Fitting a minibinder to a strand of a bacterial cupin

An exposed beta strand poses a double chemical problem. Its backbone needs hydrogen-bond partners in precise alignment, while the nonpolar side chains around it need shelter from water. The target here, a bacterial cupin, presented such a site to a 64-residue minibinder.

Target sequence: MLHDDGQVPNNPTLPLVICRGVLDTGNSADPEAAFEELFHRNGWGHGWRNGIFDYHHFHSTAHEALGIARGHAEVQFGGPDGPVLSVGAGDVVAIPAGVGHCRVSGGTGLSVIGAYPRHQHWDLWQMGEGSLDLARENIASVPLPETDPVSGASGPVTELWSKATGKR

Starting binder sequence: MKKEEVLKKYKEIIKKLDLEILSFDEKSLKLKAVAKSDKYIYYEILPDLEKGYLPIIIHFLPKN

Predicted structure:
């Protein structure tokens, strides 16, 4: 038996938010560009296009928004004992700093746009890598985003995260 | 998004995640639940029927 002392830290304050159906990708000729434009006009940048890694990972220095432009996947959030949820085209997933995520099935044709709040620069931690205490210190220092990745000035993510911290 | 679509999705989510329902508000359709397997994973689902969003909120509560 191997005891896995490596865990993902998750976020003790901010919840993971999965917003289904943010964009109607079925009628879009370029859903990747649509998500890039959505995030850009809402002030979320430093973006990329990729899939979702098939190992447990997290970012300790930035919050993350994923826009699912094409395809479907089953993603495990919060580490190896966390829930597995489906994500699919049109969805936005707002992942607080520290929350683990891992694609556990699917992913054929999966196309994901990632983006980060203004002034936040992501790192990459794999489960079992580095010091959890350092990761938790980083996570505690990540400010709330100034804008919502879905709606801009205010929206479902910023309202929920402000409520969770007691800030307005 | 229509009420019937929301309720169909709730049945699927409750079954898939094996949730214990804490509360359900019939007017707003807001749902609060916990995982039966781990009471420190807390769920809220807060539909926005006008905008068509179905936010699923997952709190990874700290253990003491």
């Amino acid at each position: 038996m191997l005891h896995d002392d490596g865990q993902v830290p998750n976020n003790p304050t901010l919840p993971l938010v999965i917003c289904r159906g943010v964009l109607d990708t079925g009628n879009s000729a370029d859903p990747e560009a649509a998500f890039e434009e959505l995030f850009h006009r809402n002030g979320w940048g430093h973006g990329w296009r990729n899939g979702i890694f098939d190992y447990h990972h997290f970012h300790s220095t930035a919050h993350e928004a994923l826009g699912i432009a094409r395809g479907h996947a089953e993603v495990q959030f919060g580490g190896p004992d966390g829930p597995v949820l489906s994500v699919g085209a049109g969805d936005v997933v707002a992942i607080p700093a520290g929350v683990g995520h891992c694609r556990v099935s699917g992913g054929t044709g999966l196309s994901v746009i990632g983006a980060y709040p203004r002034h936040q620069h992501w790192d990459l931690w794999q489960m079992g890598e580095g010091s959890l205490d350092l990761a938790r210190e980083n996570i505690a220092s990540v400010p709330l985003p100034e804008t919502d990745p879905v709606s801009g000035a205010s929206g479902p993510v910023t309202e929920l995260w402000s409520k969770a911290t007691g800030k307005r | 998004m229509k009420k019937e679509e929301v309720l169909k999705k709730y049945k699927e989510i409750i079954k898939k995640l094996d949730l214990e329902i804490l509360s359900f508000d019939e007017k707003s359709l807001k749902l609060k639940a916990v995982a039966k397997s781990d009471k420190y994973i807390y769920y809220e689902i807060l539909p926005d029927l006008e905008k068509g969003y179905l936010p699923i909120i997952i709190h990874f509560l700290p253990k003491n």

All structures and outcomes were computed rather than measured, with each effect judged by comparing predicted interfaces.

In the starting design, the binder's fourth strand paired with the target, binder I56 and I58 making backbone hydrogen bonds to target I18 and L16. Binder F60 lay among target N10, L16, F77, G78, P83 and V99. Every mutation below was made in the binder, on the best design at that point, called the current lead.

Mutant 1. L17P changed a loop residue that touched target L85, and I57L changed a fourth-strand residue lying against target P15 and L160. Set against the starting design, this mutant was predicted to bind far tighter, and it became the current lead. Binder P17 had no steady contact, but L57 added target V17, while binder I56 reached target R20 and binder I58 reached target P83. Leucine may have fitted these surroundings better, or proline may have stiffened the loop; neither was tested alone.

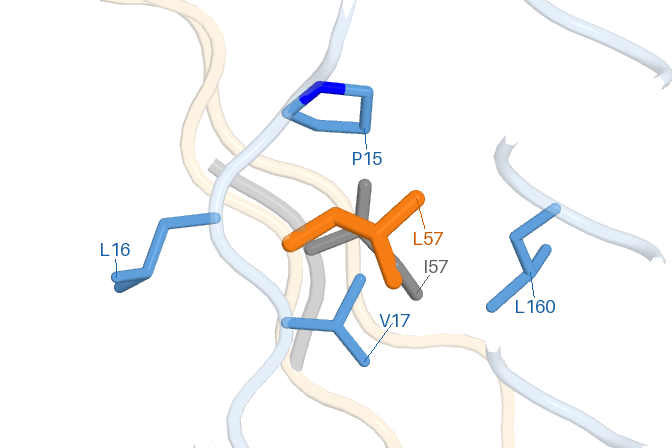
I57L is shown with the old side chain in gray, the new one in orange, and target P15, L16, V17 and L160 in blue. Here and below, any dashes link polar atoms that lie close in one sampled model; some don't hold up in repeat predictions, and the text doesn't count them.

Mutant 2. L57T and H59P altered two fourth-strand residues that shared target P15, with L57 also touching target V17 and L160. The prediction was for much looser binding than the current lead's, and no reliable binding arrangement emerged. Proline may have distorted the pairing strand, and threonine offered less nonpolar surface than leucine.

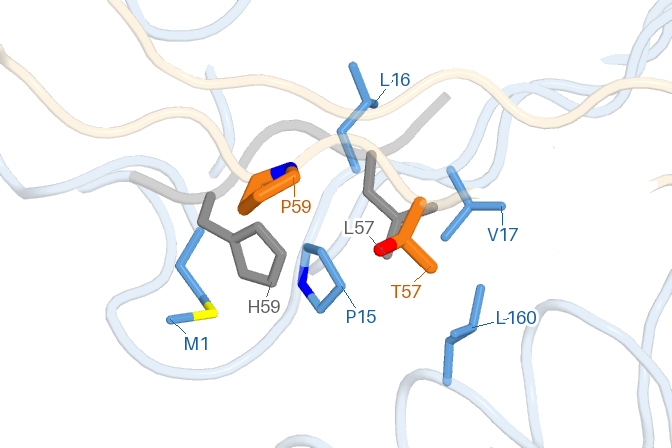
L57T and H59P are shown near target P15, L16, V17 and L160.

Mutant 3. G52W replaced a fourth-strand glycine with no steady contact, while L57Y replaced the leucine on target P15, V17 and L160. The pair was classed as strongly lowering predicted affinity. Binder W52 found no lasting partner. Y57 kept the leucine's contacts and added target P156, including a hydrogen bond to its backbone. These gains did not explain the loss, though either ring may have been awkward to accommodate.

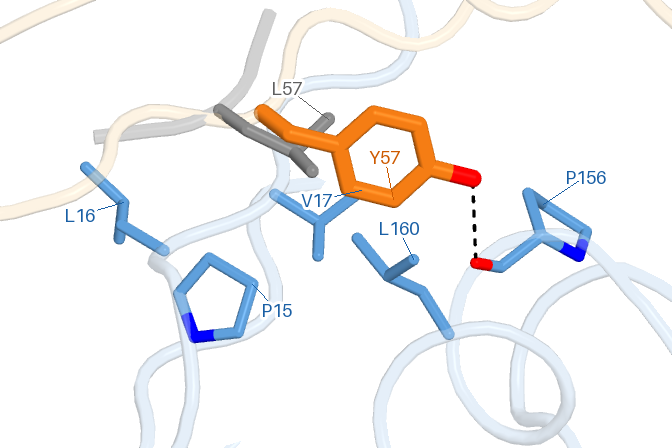
L57Y is shown with target P15, V17, P156 and L160.

Mutant 4. I13M changed a first-helix residue that grazed target R20 and L85. With it came I56H, at a residue bonded to target I18 and resting on target R20, and L57V, facing target P15, V17 and L160. For modelled binding, the combination was highly detrimental. The binder could not be placed with confidence, perhaps because a polar histidine and a shorter valine thinned the strand's nonpolar surface.

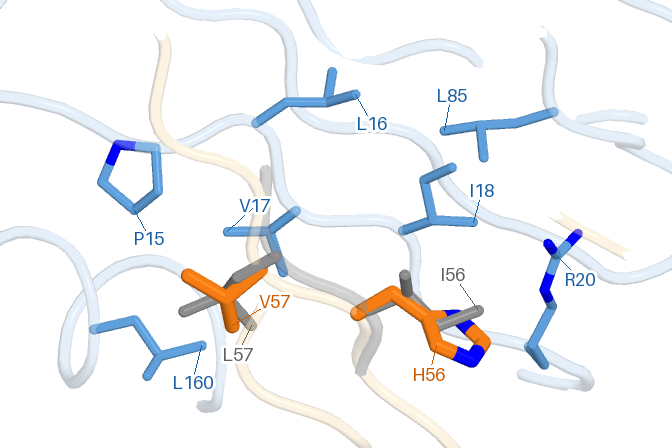
I56H and L57V are shown with target P15, V17, I18, R20, L85 and L160.

Mutant 5. L57I restored the original residue opposite target P15, V17 and L160, and H59G removed a side chain from target P15. Compared with the current lead, this mutant was expected to bind far more weakly. Its position on the target was uncertain. Flexible glycine may have loosened the strand, though its effect could not be separated from the reversion.

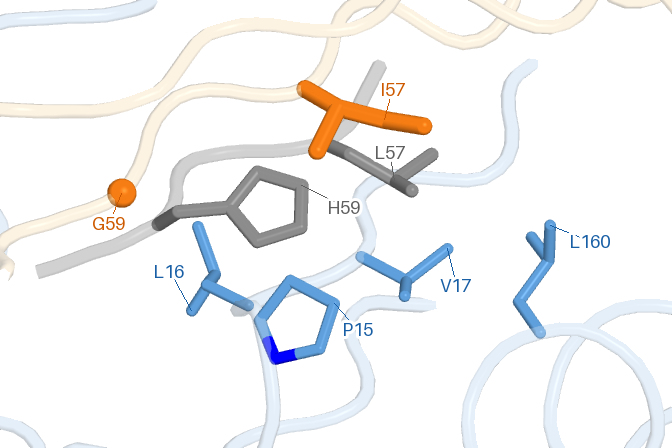
L57I and H59G are laid onto the earlier design's pose beside target P15, L16, V17 and L160.

Mutant 6. I41L and L46F changed the third strand, where I41 touched target P83 and L46 only brushed target L160. Binding was computed to be much looser. Binder L41 still met target P83, F46 settled against target L160, and binder L54 gained target R20. The contacts offered no clear reason for the decline.

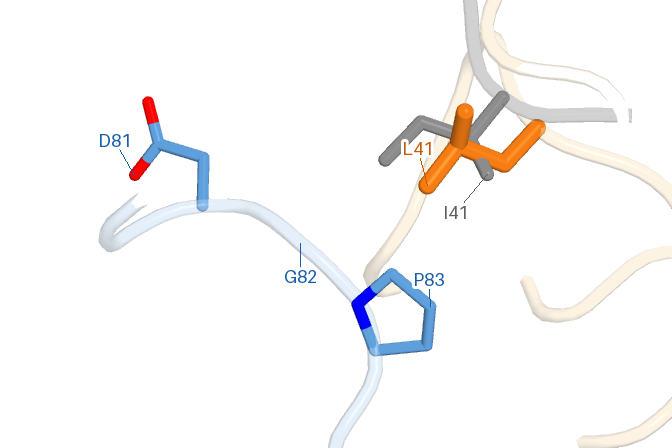
I41L is shown beside target D81, G82 and P83.

Mutant 7. K27D reversed a loop charge with no steady target partner, and P55E replaced a fourth-strand proline then resting on target L160. The mutations were rated as sharply reducing predicted affinity, and they yielded no dependable complex. A carboxylate at position 55 may have been costly to bury beside nonpolar target residues.

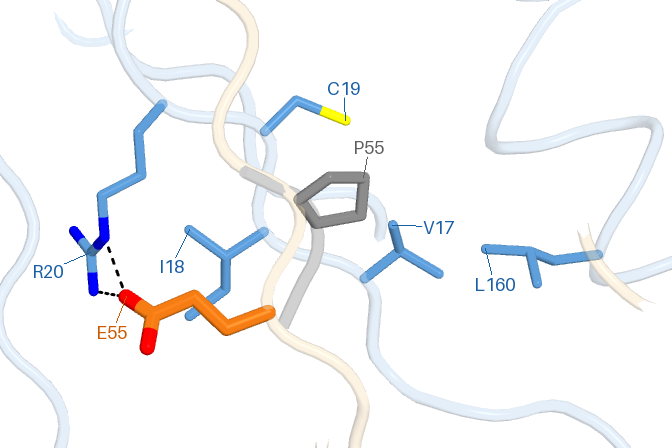
P55E is shown with target V17, I18, C19, R20 and L160.

Mutant 8. D38N changed a loop residue that skimmed target D81, L57I changed the contact with target P15, V17 and L160, and H59F changed another with target P15. Together they were very harmful to predicted binding. No trustworthy placement was found, so the cause remained unclear.

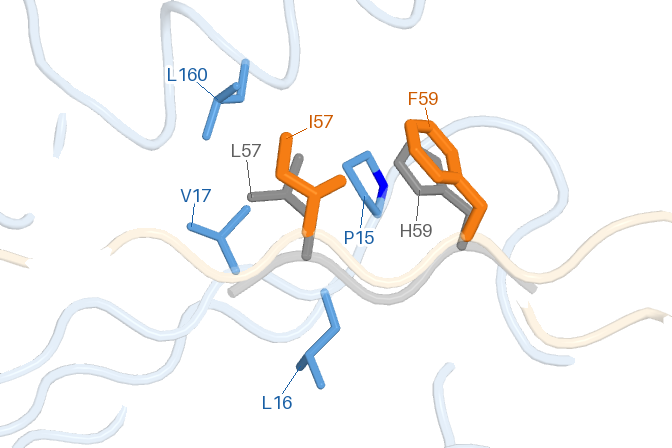
L57I and H59F are shown near target P15, L16, V17 and L160.

Mutant 9. P55I replaced the proline on target L160, and H59R replaced the histidine on target P15. This mutant was predicted to bind far tighter than the current lead and took its place. Binder I55 met target P156, and R59 stayed on target P15. In the first helix, binder I13 gained target R20 and a backbone hydrogen bond with target S86, while binder I14 reached target L85. Isoleucine suits strands better than proline and may have regularized this one, although arginine could also have contributed.

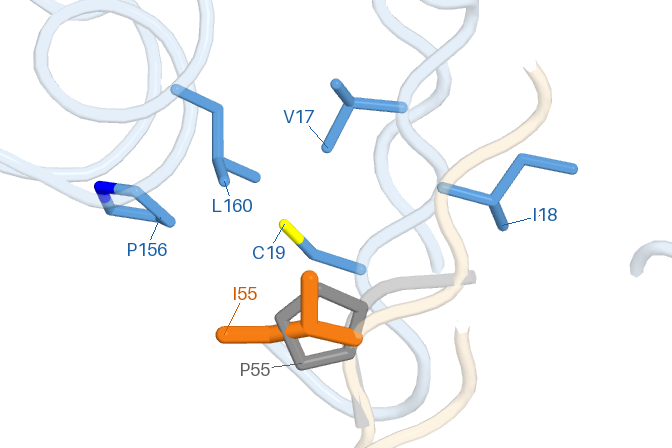
P55I is shown with target V17, I18, C19, P156 and L160.

Mutant 10. K16E reversed the charge of a loop residue whose backbone bonded to target V84, and L57I reshaped the side chain now on target P15 and L160. Predicted binding was about on par with the current lead, which was retained. Binder I57 kept both partners, while E16 merely grazed target P83. Binder K15 formed a salt bridge with target E74 and a hydrogen bond to target S86, possibly offsetting contacts lost by binder I13 and I14.

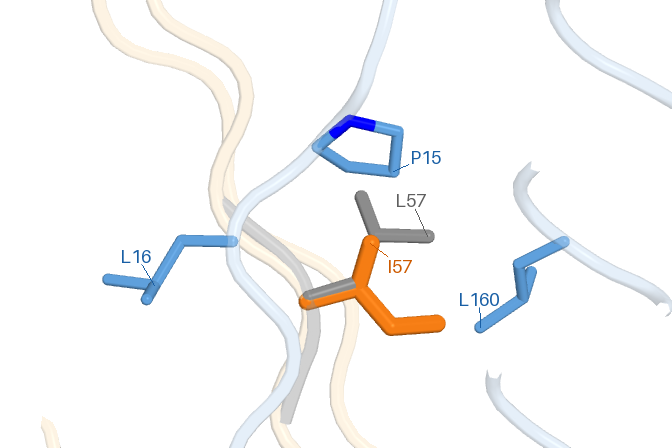
L57I is shown beside target P15, L16 and L160.

Mutant 11. I13Q altered the helix residue touching target R20 and S86, and F60I removed the ring nestled among target N10, F77, G78, P83 and V99. The pair was classed as greatly lowering computed affinity, with no convincing bound arrangement. Isoleucine probably could not fill the ring's space, but the polar glutamine may have shared the blame.

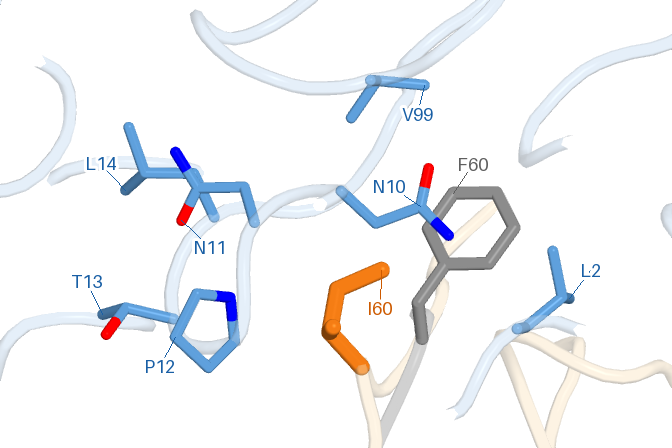
F60I is laid onto the earlier design's pose near target N10, N11, P12 and V99.

Mutant 12. K15W replaced a helix residue that touched target E74 and bonded to the backbone of target V84, while I41Y enlarged a residue on target P83. For predicted binding, this was severely detrimental. Binder Y41 spread across target L2, G82 and P83, but W15 had no steady contact, and the binder shifted. Binder I13, I14 and K16 lost contacts along target V84 to S86, suggesting that the added bulk displaced this segment.

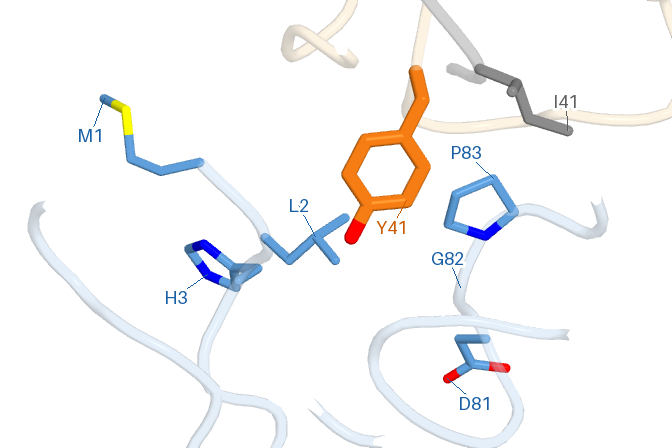
I41Y is shown near target L2, G82 and P83, with the old binder laid onto the new pose.

Mutant 13. K15L changed the same lysine on target E74 and V84, and L57F changed the leucine on target P15 and L160. Beside the current lead, the mutant was modelled as binding far more weakly. Binder F57 added target V17, but L15 held no steady partner, and binder I13 and I14 lost contacts. The ring apparently did not make up for the helix's lost grip.

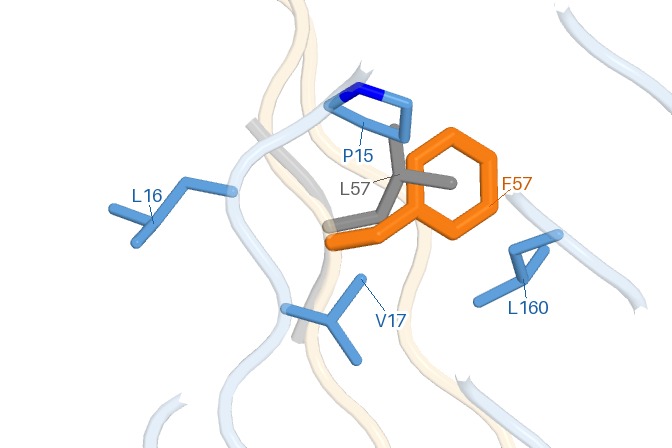
L57F is shown with target P15, L16, V17 and L160.

Mutant 14. Y40H and L61Y changed loop residues without steady contacts, while R59W replaced the arginine on target P15. The computed outcome was looser binding. Binder W59 stayed on target P15, Y61 brushed target P12, and binder E12 gained a hydrogen bond to target S86. Binder I41 lost target P83, a possible cost of changing its neighbor at position 40.

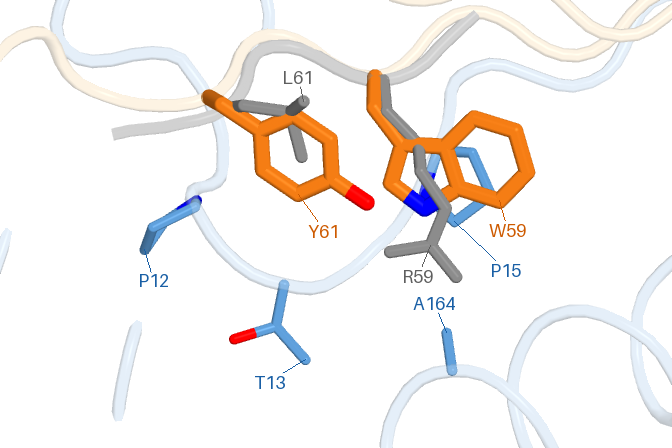
R59W and L61Y are shown with target P12, T13, P15 and A164.

Mutant 15. E12K changed a helix residue that grazed target S86, P17K replaced the loop proline now on target P83, and Y40I changed a residue with no steady contact. The set was rated as heavily reducing predicted affinity. No reliable complex emerged; losing the proline's rigidity or adding positive charge may have been responsible.

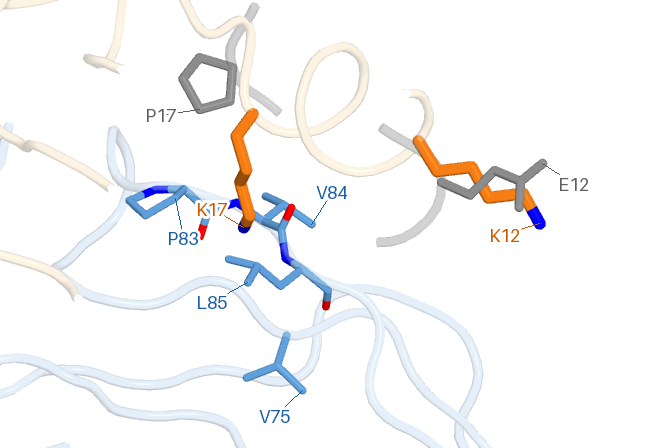
P17K and E12K are laid onto the earlier design's pose near target V75, P83, V84 and L85.

Mutant 16. K16H altered the loop residue bonded to target V84, and L57K put a charge opposite target P15 and L160. For expected binding, the pair was detrimental. Binder K57 kept both partners, presumably through its hydrocarbon stem, but H16 had no steady contact. Binder M1 reached target R20 and G21, and binder R59 bonded to target P12, while binder I13 and I14 lost contacts. A charge beside this nonpolar patch may have been unfavorable.

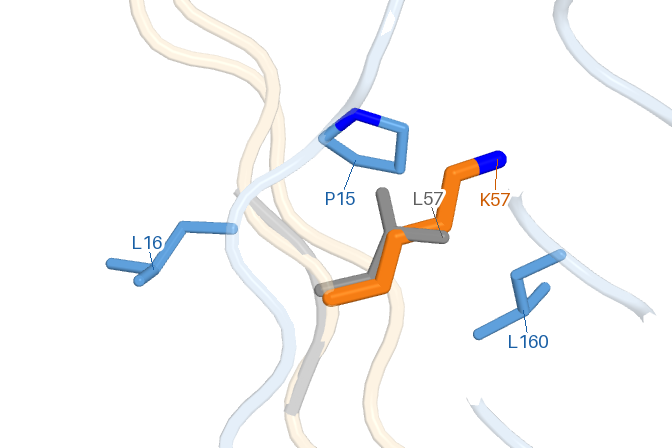
L57K is shown beside target P15, L16 and L160.

Mutant 17. K9Q changed a helix residue with no steady contact, L57I changed the residue on target P15 and L160, and R59W changed the one on target P15. This mutant was predicted to bind tighter and became the current lead. Binder Q9 hydrogen-bonded to target R20, I57 kept its partners, and W59 spanned target P15 and A164. Binder M1 gained target R20 and G21, and binder Y53 gained target C19, though binder I13 and I14 lost contacts. The new hydrogen bond and broader ring may both have helped, but R59W had also appeared in the weaker mutant 14, so tryptophan alone could not be credited.

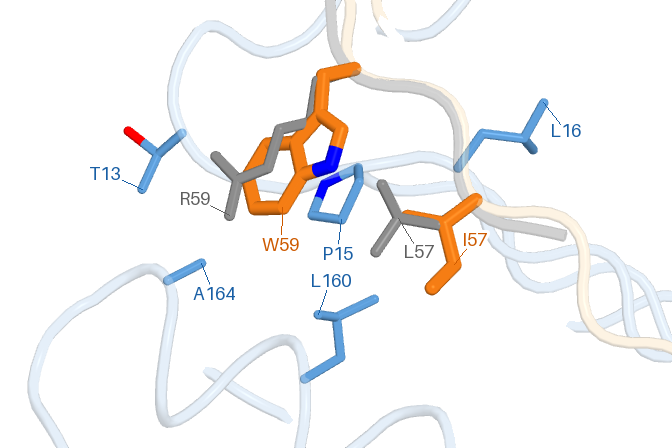
L57I and R59W are shown with target T13, P15, L16, L160 and A164.

Mutant 17 was the best design overall, with a confidently modelled interface and far tighter predicted binding than the start. It carried K9Q, L17P, P55I and H59W, position 57 having returned to isoleucine.

Final binder sequence: MKKEEVLKQYKEIIKKPDLEILSFDEKSLKLKAVAKSDKYIYYEILPDLEKGYLIIIIWFLPKN

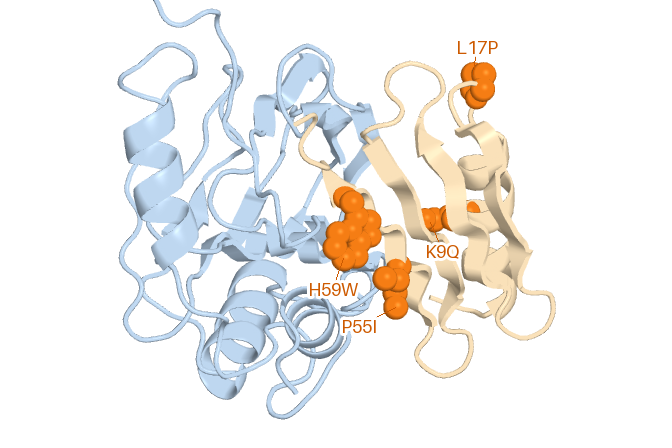
The final complex is shown with the target in pale blue, the binder in pale orange, and side chains that differ from the start as orange spheres.

The predictions favored a binder built around an intact fourth strand, with L54, I56 and I58 pairing through their backbones with target R20, I18 and L16. Aromatic residues flanked this stretch, binder Y53 against target C19 and V150, and binder F60 among target F77, P83 and V99. Isoleucine or leucine at position 57 suited target P15 and L160. The best designs had isoleucine at 41 and 55, proline at 17, and arginine or tryptophan at 59 covering target P15, while glutamine at 9 offered target R20 a polar partner.

The predictions disfavored mutants with polar or charged residues at binder positions 55 to 57, aromatic rings or valine at 57, proline, glycine or phenylalanine at 59, or isoleucine in place of F60. Because mutations always came in combination, each of these preferences remained an inference. Extra contacts alone did not ensure tighter predicted binding.